Designing an antibody Fv against bacterial phosphoribosylglycinamide formyltransferase

Target sequence, possibly a single domain of the enzyme: MILSMRIITELKEILYAKGLTLKFVAQELEKRLNKPYTLANLSNKLRNETITYREMKLIAEIIGSNLELK

Starting Fv: VH: EVQLVQSGAEVKKPGASVKVSCKASGYTLTDYFMHWVRQAPGQGLEWIGYISLRYSAITYRRKFQGRVTMTADTSTSTVYMELSSLRSEDTAVYYCARPLSRESFYFLGYWGQGTLVTVSS VL: DVQVTQSPSSLSASVGDRVTITCRSSQSLLEFDGKNLLSWYLHKPGKAPQLLIYEASSLASGVPDRFSGSGSGTDFTLTISSLQPEDFATYYCQQSYDPTRTFGQGTKVEIK

Folding the sequences together gives this model.
Amino acid sequence: MILSMRIITELKEILYAKGLTLKFVAQELEKRLNKPYTLANLSNKLRNETITYREMKLIAEIIGSNLELK
Amino acid sequence: EVQLVQSGAEVKKPGASVKVSCKASGYTLTDYFMHWVRQAPGQGLEWIGYISLRYSAITYRRKFQGRVTMTADTSTSTVYMELSSLRSEDTAVYYCARPLSRESFYFLGYWGQGTLVTVSS
Amino acid sequence: DVQVTQSPSSLSASVGDRVTITCRSSQSLLEFDGKNLLSWYLHKPGKAPQLLIYEASSLASGVPDRFSGSGSGTDFTLTISSLQPEDFATYYCQQSYDPTRTFGQGTKVEIK
């Protein structure tokens, strides 16, 4: 799935608003996926728009917010 | 035209509280963060915190945690910052500031005129 | 916490001089979408701060093009190509990579 600019912008805003970092999200993803998951891995997937639906659902749980705009 | 108009100067005694207002016009208040920044005499700029109405989130710089409260009234397009237990070191000009845009929300593009708060015995 | 340190703390220069101010961050400010989350502000006594440069190198609207920003990661520079009398001010960098923002200590530019 290719993420729209609005979805990526919303993720940036939610992280910023909640005082969270992408590093924190990567650390939480590593725990939940039970495999190595670095800040670089997450950053690359977001930049290249290769992040999966499962990963986005986990991110939404980690940050406690819906990532879709209405 | 985006405008941020702040309340007037205040003189307070140590131990009191002050509530500074920032009335926003020219945009939808809930679409943007509102930041507060201060400058004490002879000192640099110091970030205090922000409020996000869109995400119902507030972040304060650690040194102000417990003494600062940020609120908003969307019906009047106004954001407030209240600082309690005032000390002489809190004498400063206080600014509200809005991000440049939604896409460039990291950077403070619009500033209020400033509110001088003087704390003196 | 992310710290940013400016150099020099103050300087004196003549009208027409090229002025450079540096900002060094304790960690990289390059975010995942490839933007450097570093901005530069001008502050004059009795006035609100003014955004000069955002994303390390983008000139804000209405700012004269004698101002420019450069750098990436941890090392950033503000340049004034030909100092004008109205450029007497204190300049601040700010990191916004960490949501708990920090300003540099400031650089006071005095015109001789």
């Amino acid at each position: 799935m290719i993420l729209s600019m609005r979805i990526i912008t919303e993720l940036k805003e939610i992280l910023y608003a909640k005082g969270l970092t992408l590093k924190f999200v990567a650390q939480e993803l590593e725990k939940r996926l039970n495999k190595p998951y670095t800040l670089a891995n997450l950053s690359n997937k977001l930049r290249n728009e290769t992040i999966t639906y499962r990963e986005m659902k986990l991110i939404a749980e980690i940050i406690g917010s819906n990532l879709e705009l209405k | 035209e985006v405008q941020l108009v702040q309340s007037g100067a205040e003189v307070k005694k140590p131990g009191a509280s002050v509530k500074v207002s920032c009335k926003a016009s020219g945009y939808t208040l809930t679409d943007y963060f509102m930041h507060w920044v201060r400058q004490a005499p002879g000192q640099g700029l110091e970030w205090i915190g922000y409020i996000s109405l869109r995400y119902s989130a507030i972040t304060y710089r650690r040194k102000f945690q417990g003494r600062v409260t940020m609120t908003a009234d969307t019906s009047t397009s106004t954001v407030y910052m209240e600082l309690s237990s005032l000390r002489s070191e809190d004498t400063a000009v206080y600014y509200c500031a809005r991000p440049l845009s939604r896409e460039s929300f990291y950077f403070l593009g619009y500033w209020g005129q400033g509110t001088l708060v003087t704390v003196s015995s | 916490d992310v710290q940013v340190t400016q150099s020099p703390s103050s300087l004196s220069a003549s009208v027409g001089d090229r002025v450079t101010i540096t900002c060094r961050s304790s960690q990289s400010l390059l975010e995942f979408d490839g933007k450097n989350l570093l901005s530069w502000y001008l502050h004059k006594p009795g006035k609100a701060p003014q955004l000069l440069i955002y994303e390390a190198s983008s000139l804000a609207s209405g700012v004269p093009d004698r101002f420019s920003g450069s750098g990436s990661g941890t090392d950033f520079t503000l340049t004034i190509s030909s100092l004008q009398p109205e450029d007497f001010a204190t300049y601040y960098c700010q990191q916004s990579y960490d949501p708990t923002r920090t300003f540099g200590q400031g650089t006071k530019v005095e015109i001789k």

The site centres on a target helix bearing K12, E13, Y16 and A17, and extends to the loop at G19 to T21 and to the helical residues S43 and R47. Antibody residues are marked HC (heavy chain) or LC (light chain), and unmarked residues belong to the target. Numbering is sequential along each chain.

All structures and outcomes here are computed predictions that no experiment has verified. Each candidate is made from, and compared with, the baseline, meaning the best design so far.

1. True or false: LC E31D/F32D/K35I weakens predicted binding. False; it barely shifts. In CDR-L1, LC F32 rests against I8, K12, L22, S43 and L46. Aspartate gives up most of that packing for salt bridges to K12 and R47 and a hydrogen bond to S43, so the gains may offset the losses. LC D31 keeps the bridge to K12, while LC I35 makes no lasting contact. The starting design remains the baseline.

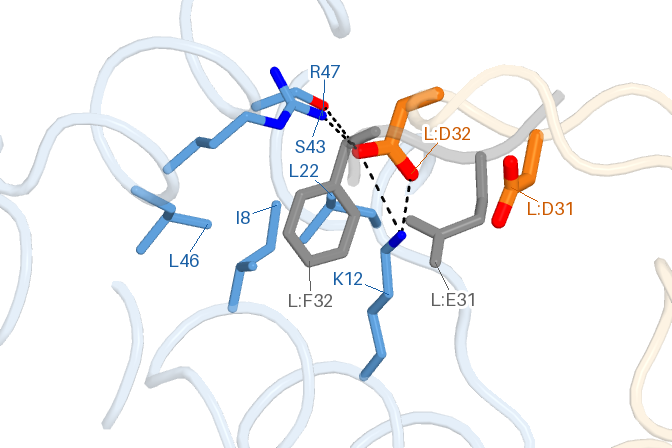
LC E31D/F32D beside target K12, S43 and R47, with old side chains gray, new ones orange and target residues blue. Dashes in these pictures mark polar contacts in a single prediction; the text counts only contacts that most of the models share.

2. Would swapping the baseline for LC P99A/R101K improve modelled binding? No, it is a lateral change, and the baseline stays. In CDR-L3, alanine loses the proline's contacts with Y16 and G19. Lysine still lies against Y16 but lacks the arginine's hydrogen bond to it. These interactions seem dispensable in this setting, though the contacts do not show why.

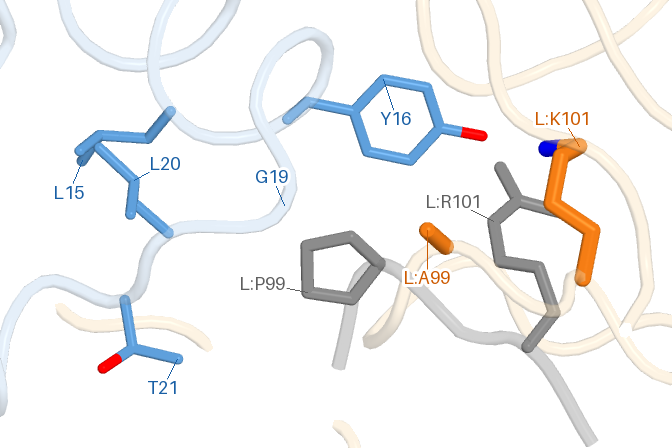
LC P99A/R101K with target Y16, G19 and T21.

3. Does HC F33I/LC F32D/LC D33Q represent an improvement in predicted binding? Yes, and it becomes the baseline. In CDR-H1, HC I33 touches Y16 and A17 as the phenylalanine does. LC D32 trades broad hydrophobic packing for a salt bridge to K12 and a hydrogen bond to S43. LC Q33 gives up a bridge to K12 but reaches I8 and hydrogen-bonds to S43. This polar arrangement may suit the surface, but no single mutation can take the credit.

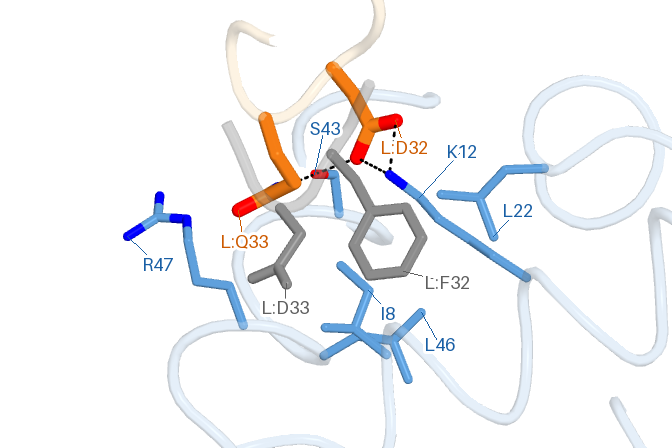
LC F32D/D33Q near target I8, K12 and S43.

4. Can LC E31D/R101Q out-bind the baseline in the model? Yes, it can, and both mutations carry forward. The shorter LC D31 retains the salt bridge to K12, and neutral LC Q101 retains the packing and hydrogen bond with Y16. LC P99 also gains contact with T21. Shorter side chains may let the loops settle more comfortably, although such similar contacts explain little of the gain.

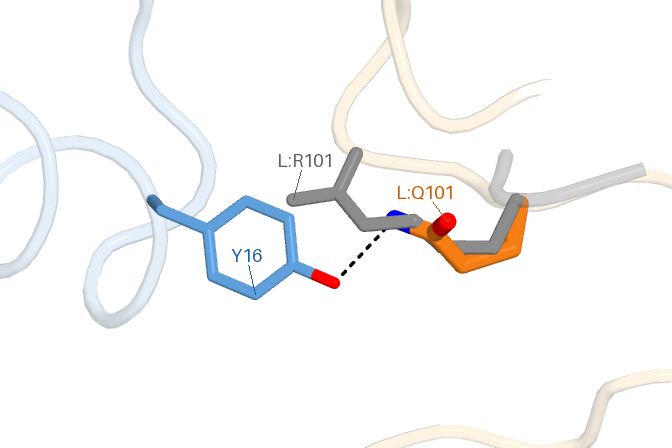
LC R101Q beside target Y16.

5. True or false: HC E103I/HC Y106R/LC Q101R makes a weaker predicted binder. True, far weaker, so it is dropped. In CDR-H3, HC position 103 only grazes the target with either side chain. Both arginines preserve contact with Y16, but contacts elsewhere with M5, I8 and L39 disappear. Every mutation here makes the binder more positive, which may be unwelcome near K12.

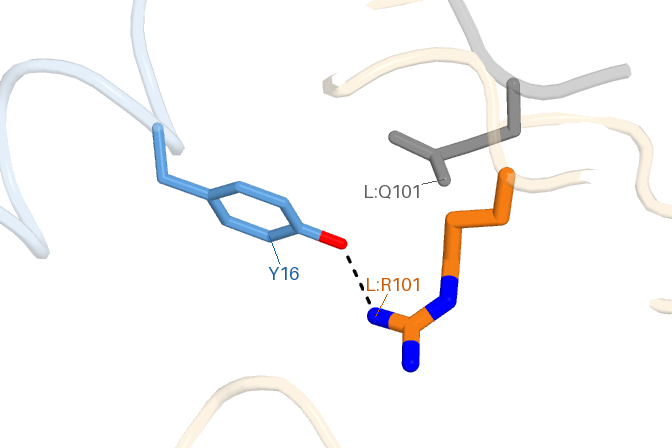
LC Q101R with target Y16.

6. Would replacing the baseline with LC D31Q improve expected binding? No, it is a large setback, and the aspartate stays. LC D31 forms a salt bridge with K12, whereas glutamine hardly meets that lysine. Packing against M5, I8 and L39 is lost too. Because the mutation comes alone, it is good evidence that a negative charge here helps anchor CDR-L1.

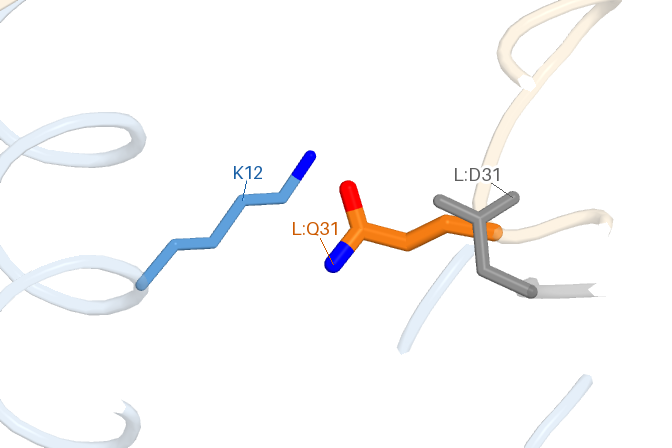
LC D31Q next to target K12.

7. Does HC F105T/LC D31S improve computed binding? No, it is a severe regression and is discarded. In the baseline, the CDR-H3 ring of HC F105 lies across K12, E13 and Y16, and LC D31 pairs with K12. The candidate has no reliable bound structure, so its contacts are unknown. Small polar side chains probably cannot stand in for the ring and the charge together.

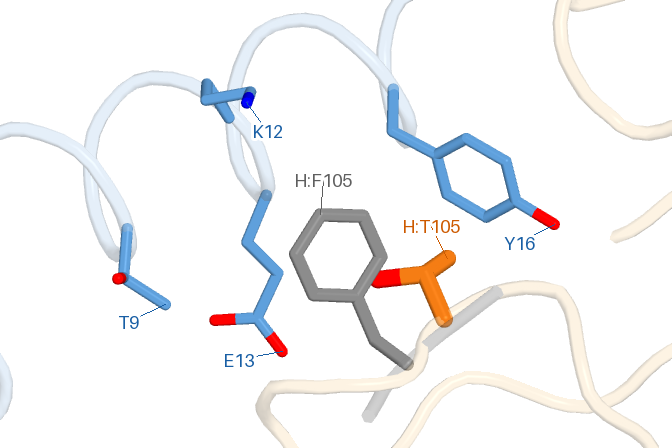
HC F105T laid onto the baseline pose, with target T9, K12, E13 and Y16.

8. Can HC F105L/LC Y97V out-bind the baseline? No, it is predicted to fall short, and the baseline holds. Leucine keeps the packing against E13 and Y16 but loses K12, while HC R102 stops packing against M5 and E13. In CDR-L3, LC V97 merely brushes T21, where the tyrosine has no lasting contact. Leucine may cover too little of the helix, though its effect is not isolated.

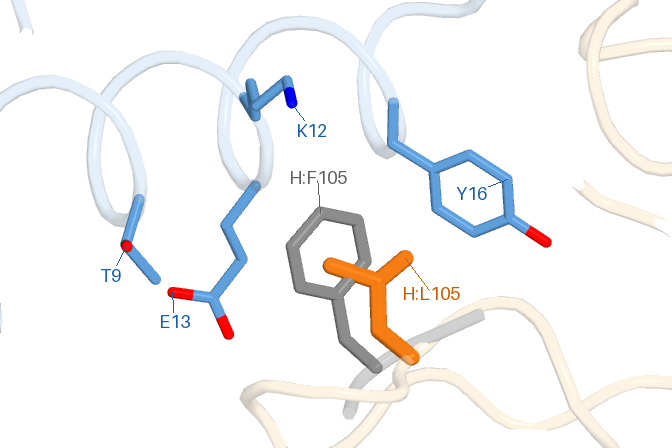
HC F105L against target T9, K12, E13 and Y16.

9. True or false: HC Y50P weakens modelled binding. False, it strengthens it, and this candidate becomes the baseline. In CDR-H2, the tyrosine packs against Y16 and A17 and hydrogen-bonds to the Y16 backbone. Proline scarcely reaches A17, and neighbouring residues also lose some packing. The contacts do not explain the gain. Removing bulk or stiffening the backbone might help the other loops seat.

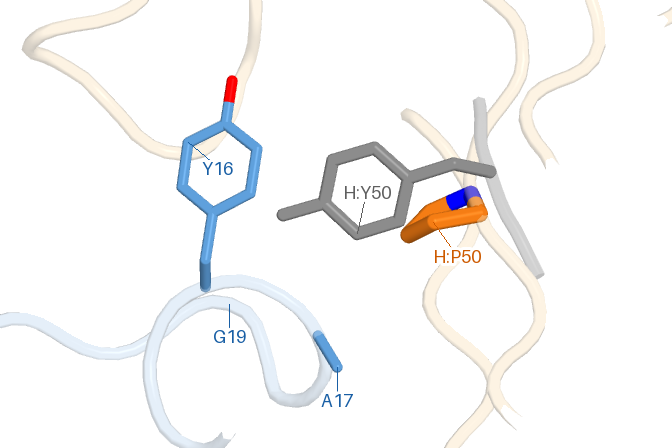
HC Y50P near target Y16, A17 and G19.

10. Would swapping the baseline for HC S52D/R54Q improve predicted affinity? No, it is a major setback, and neither mutation is kept. In CDR-H2, HC S52 and HC R54 only skim A17 and E10, respectively, and the candidate cannot be placed reliably on the target. Adding an acid while removing a base may create repulsion near E10 and E13.

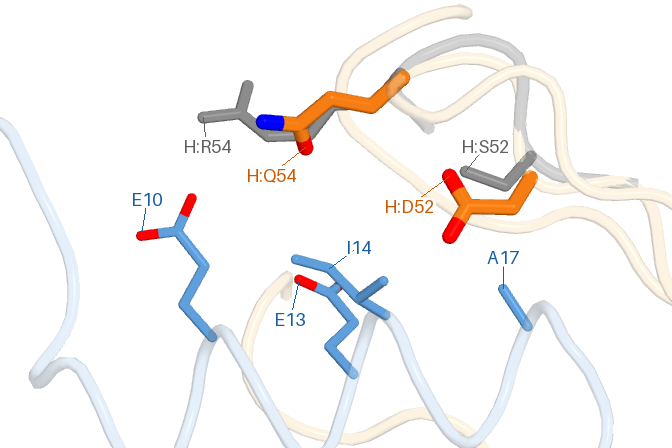
HC S52D/R54Q laid onto the baseline pose, with target E10, E13, I14 and A17.

11. Does HC Y55R/F105Y represent an improvement in modelled binding? No, it is a steep regression, and the baseline stands. HC Y55, in CDR-H2, hydrogen-bonds to E13 and lies against E13 and I14, while HC F105 spans T9, K12, E13 and Y16. No trustworthy arrangement emerges for the candidate. Arginine may fit poorly in place of the ring, or the added hydroxyl at HC position 105 may be hard to bury.

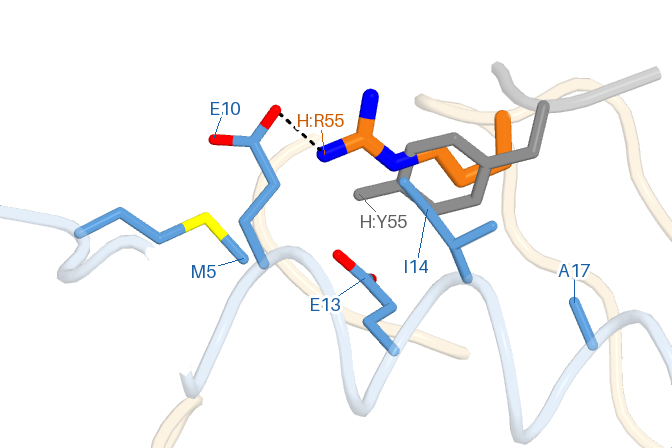
HC Y55R with target E10, E13 and I14.

12. Can HC Y55K/HC R102Y/LC P99D beat the baseline's predicted binding? No, it falls far short and is set aside. The mutations remove the HC Y55 hydroxyl and the HC R102 charge that engage E13, along with the proline resting on G19 and T21. The new binding geometry is too uncertain to read. Losing the partners of E13 is a plausible cause, as is placing an acid against an uncharged loop.

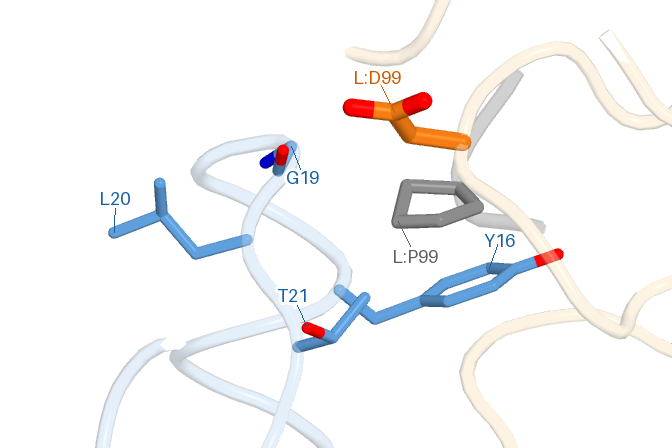
LC P99D laid onto the baseline pose, with target Y16, G19, L20 and T21.

13. True or false: HC A57R lowers predicted affinity. True, so the alanine stays. In CDR-H2, the methyl group of HC A57 sits against A17. Arginine loses that contact and only grazes K18, while LC Q33 loses its contact with I8 and its hydrogen bond to K12. A long, positive side chain seems poorly suited to this spot beside a target lysine.

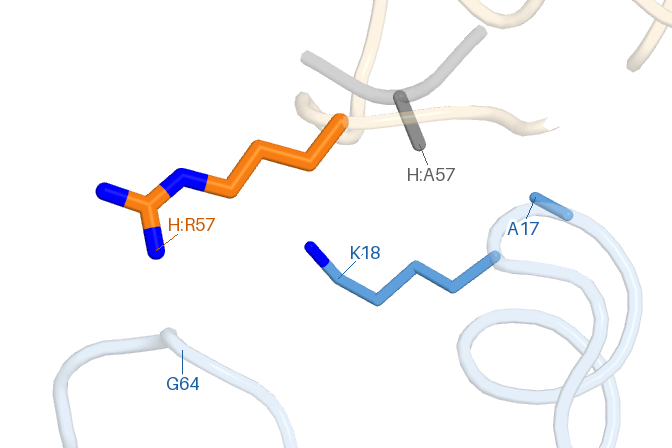
HC A57R beside target A17, K18 and G64.

14. Would trading the baseline for HC A57K/Y106S improve computed binding? No, it is a large setback and goes no further. HC K57 exchanges packing on A17 for a position near the like-charged K18. In CDR-H3, serine loses the tyrosine's contact with Y16. Other residues pick up contacts with Y16, but the hydrogen bond from HC Y55 to E13 disappears. Repulsion and lost aromatic packing may both contribute.

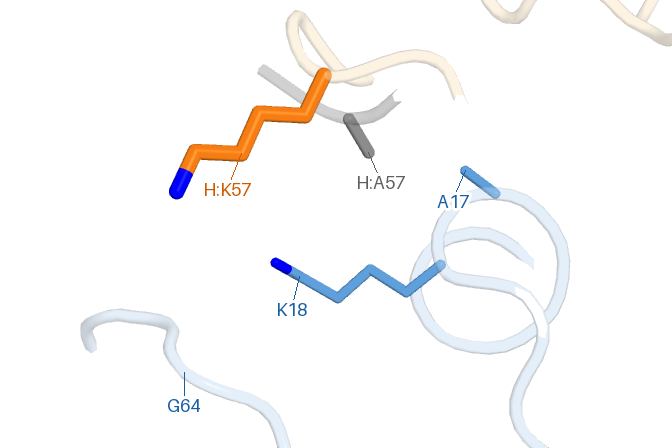
HC A57K near target A17, K18 and G64.

15. Does LC S96I represent an improvement in expected binding? No, it is a regression, and serine is retained. This CDR-L3 position makes only glancing contact with Y16 before and after, so the contacts offer no explanation. A bulky, branched side chain may disturb the shape of the loop.

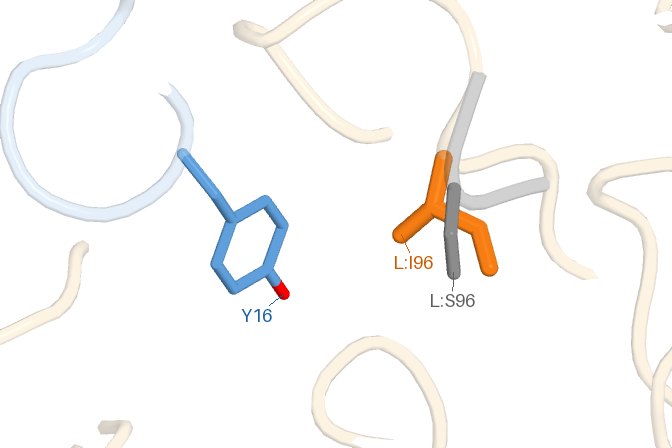
LC S96I next to target Y16.

16. Can HC I33L/HC L108I/LC D32F out-bind the baseline in the model? No, it falls short, leaving the baseline unchanged. LC F32 recovers its packing around I8, L22 and L46 but forfeits the salt bridge to K12 and the hydrogen bond to S43. HC L33 adds contact with Y16, and HC position 108 in CDR-H3 stays off the target. HC R102 and LC Q33 lose packing. The polar version of CDR-L1 may fit better here, although the accompanying mutations blur the comparison.

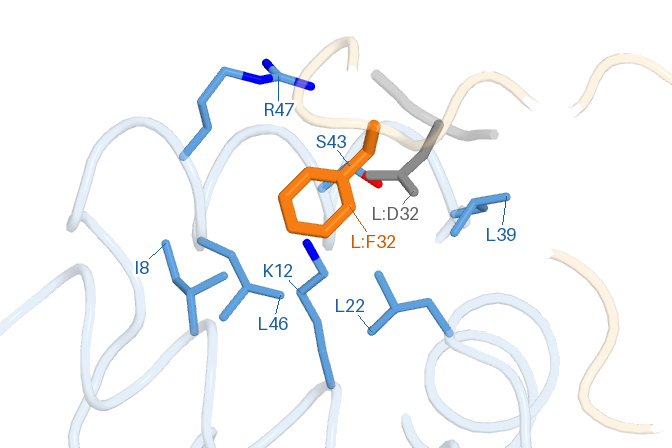
LC D32F among target I8, K12, L22, S43 and L46.

17. True or false: HC Y55F/T59I/Y106M makes a weaker predicted binder. True, much weaker, and it is dropped. Phenylalanine keeps the packing on E13 and I14 but has no hydroxyl to bond with E13. In CDR-H2, HC I59 swaps a hydrogen bond to the A17 backbone for packing along A17 to G19. Methionine loses the contact with Y16. A new salt bridge from HC R54 to E10 apparently cannot offset these combined losses.

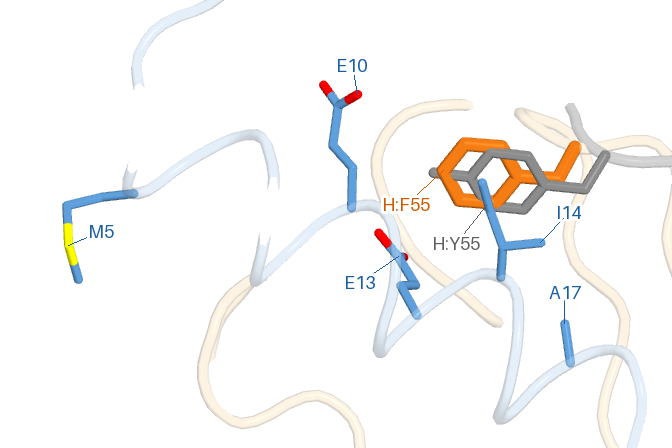
HC Y55F beside target E10, E13 and I14.

18. Would swapping the baseline for HC F105L/LC K35D/LC S96G improve modelled binding? No, it is a major setback and is not kept. Leucine still meets K12, E13 and Y16 but no longer reaches T9. E13 gains a hydrogen bond from HC S52 while losing the one from HC Y55 and its packing with HC R102. LC position 35 stays off the target, and LC position 96 still only brushes Y16. A shifted fit along the helix may be responsible, though indirect LC effects remain possible.

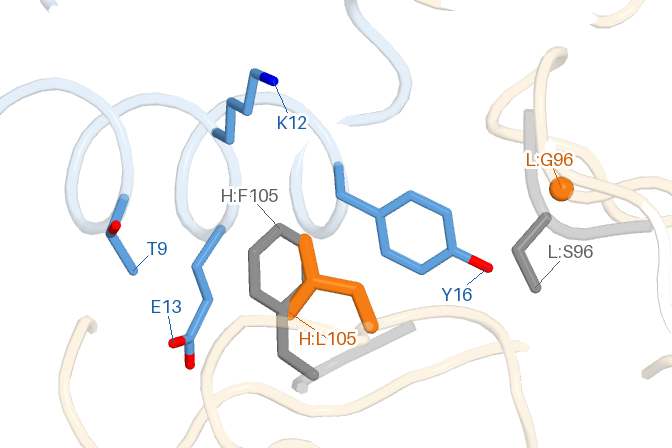
HC F105L/LC S96G with target T9, K12, E13 and Y16.

The best design is candidate 9, which carries HC F33I/Y50P and LC E31D/F32D/D33Q/R101Q. It is predicted to bind far better than the starting Fv, with moderate confidence in the modelled interface.

Final Fv: VH: EVQLVQSGAEVKKPGASVKVSCKASGYTLTDYIMHWVRQAPGQGLEWIGPISLRYSAITYRRKFQGRVTMTADTSTSTVYMELSSLRSEDTAVYYCARPLSRESFYFLGYWGQGTLVTVSS VL: DVQVTQSPSSLSASVGDRVTITCRSSQSLLDDQGKNLLSWYLHKPGKAPQLLIYEASSLASGVPDRFSGSGSGTDFTLTISSLQPEDFATYYCQQSYDPTQTFGQGTKVEIK

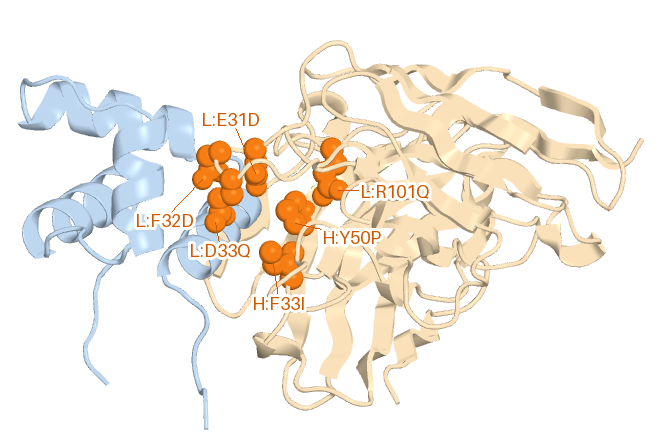
The whole final complex, with the target pale blue, the binder pale orange and side chains that differ from the start as orange spheres.

The predictions favor a binder that meets K12 with acidic side chains. The clearest case is LC D31, with LC D32 and LC Q33 completing a polar surface that also reaches S43 and I8. At E13 they favor a hydrogen-bonding ring, HC Y55, together with a positive partner, HC R102. Along the helix and around Y16 they favor the aromatic HC F105 and HC Y106, plus a neutral hydrogen-bonding partner at LC Q101. Apart from LC D31, these preferences rest on mutations made in groups.

Near A17, the favored side chains are compact: HC I33 and HC A57 for packing, HC T59 for a backbone hydrogen bond, and proline over tyrosine at HC position 50. The predictions argue against long, positive side chains beside K18, added negative charge near E10 and E13, isoleucine at LC position 96, removing the CDR-H3 rings, and neutralizing LC D31.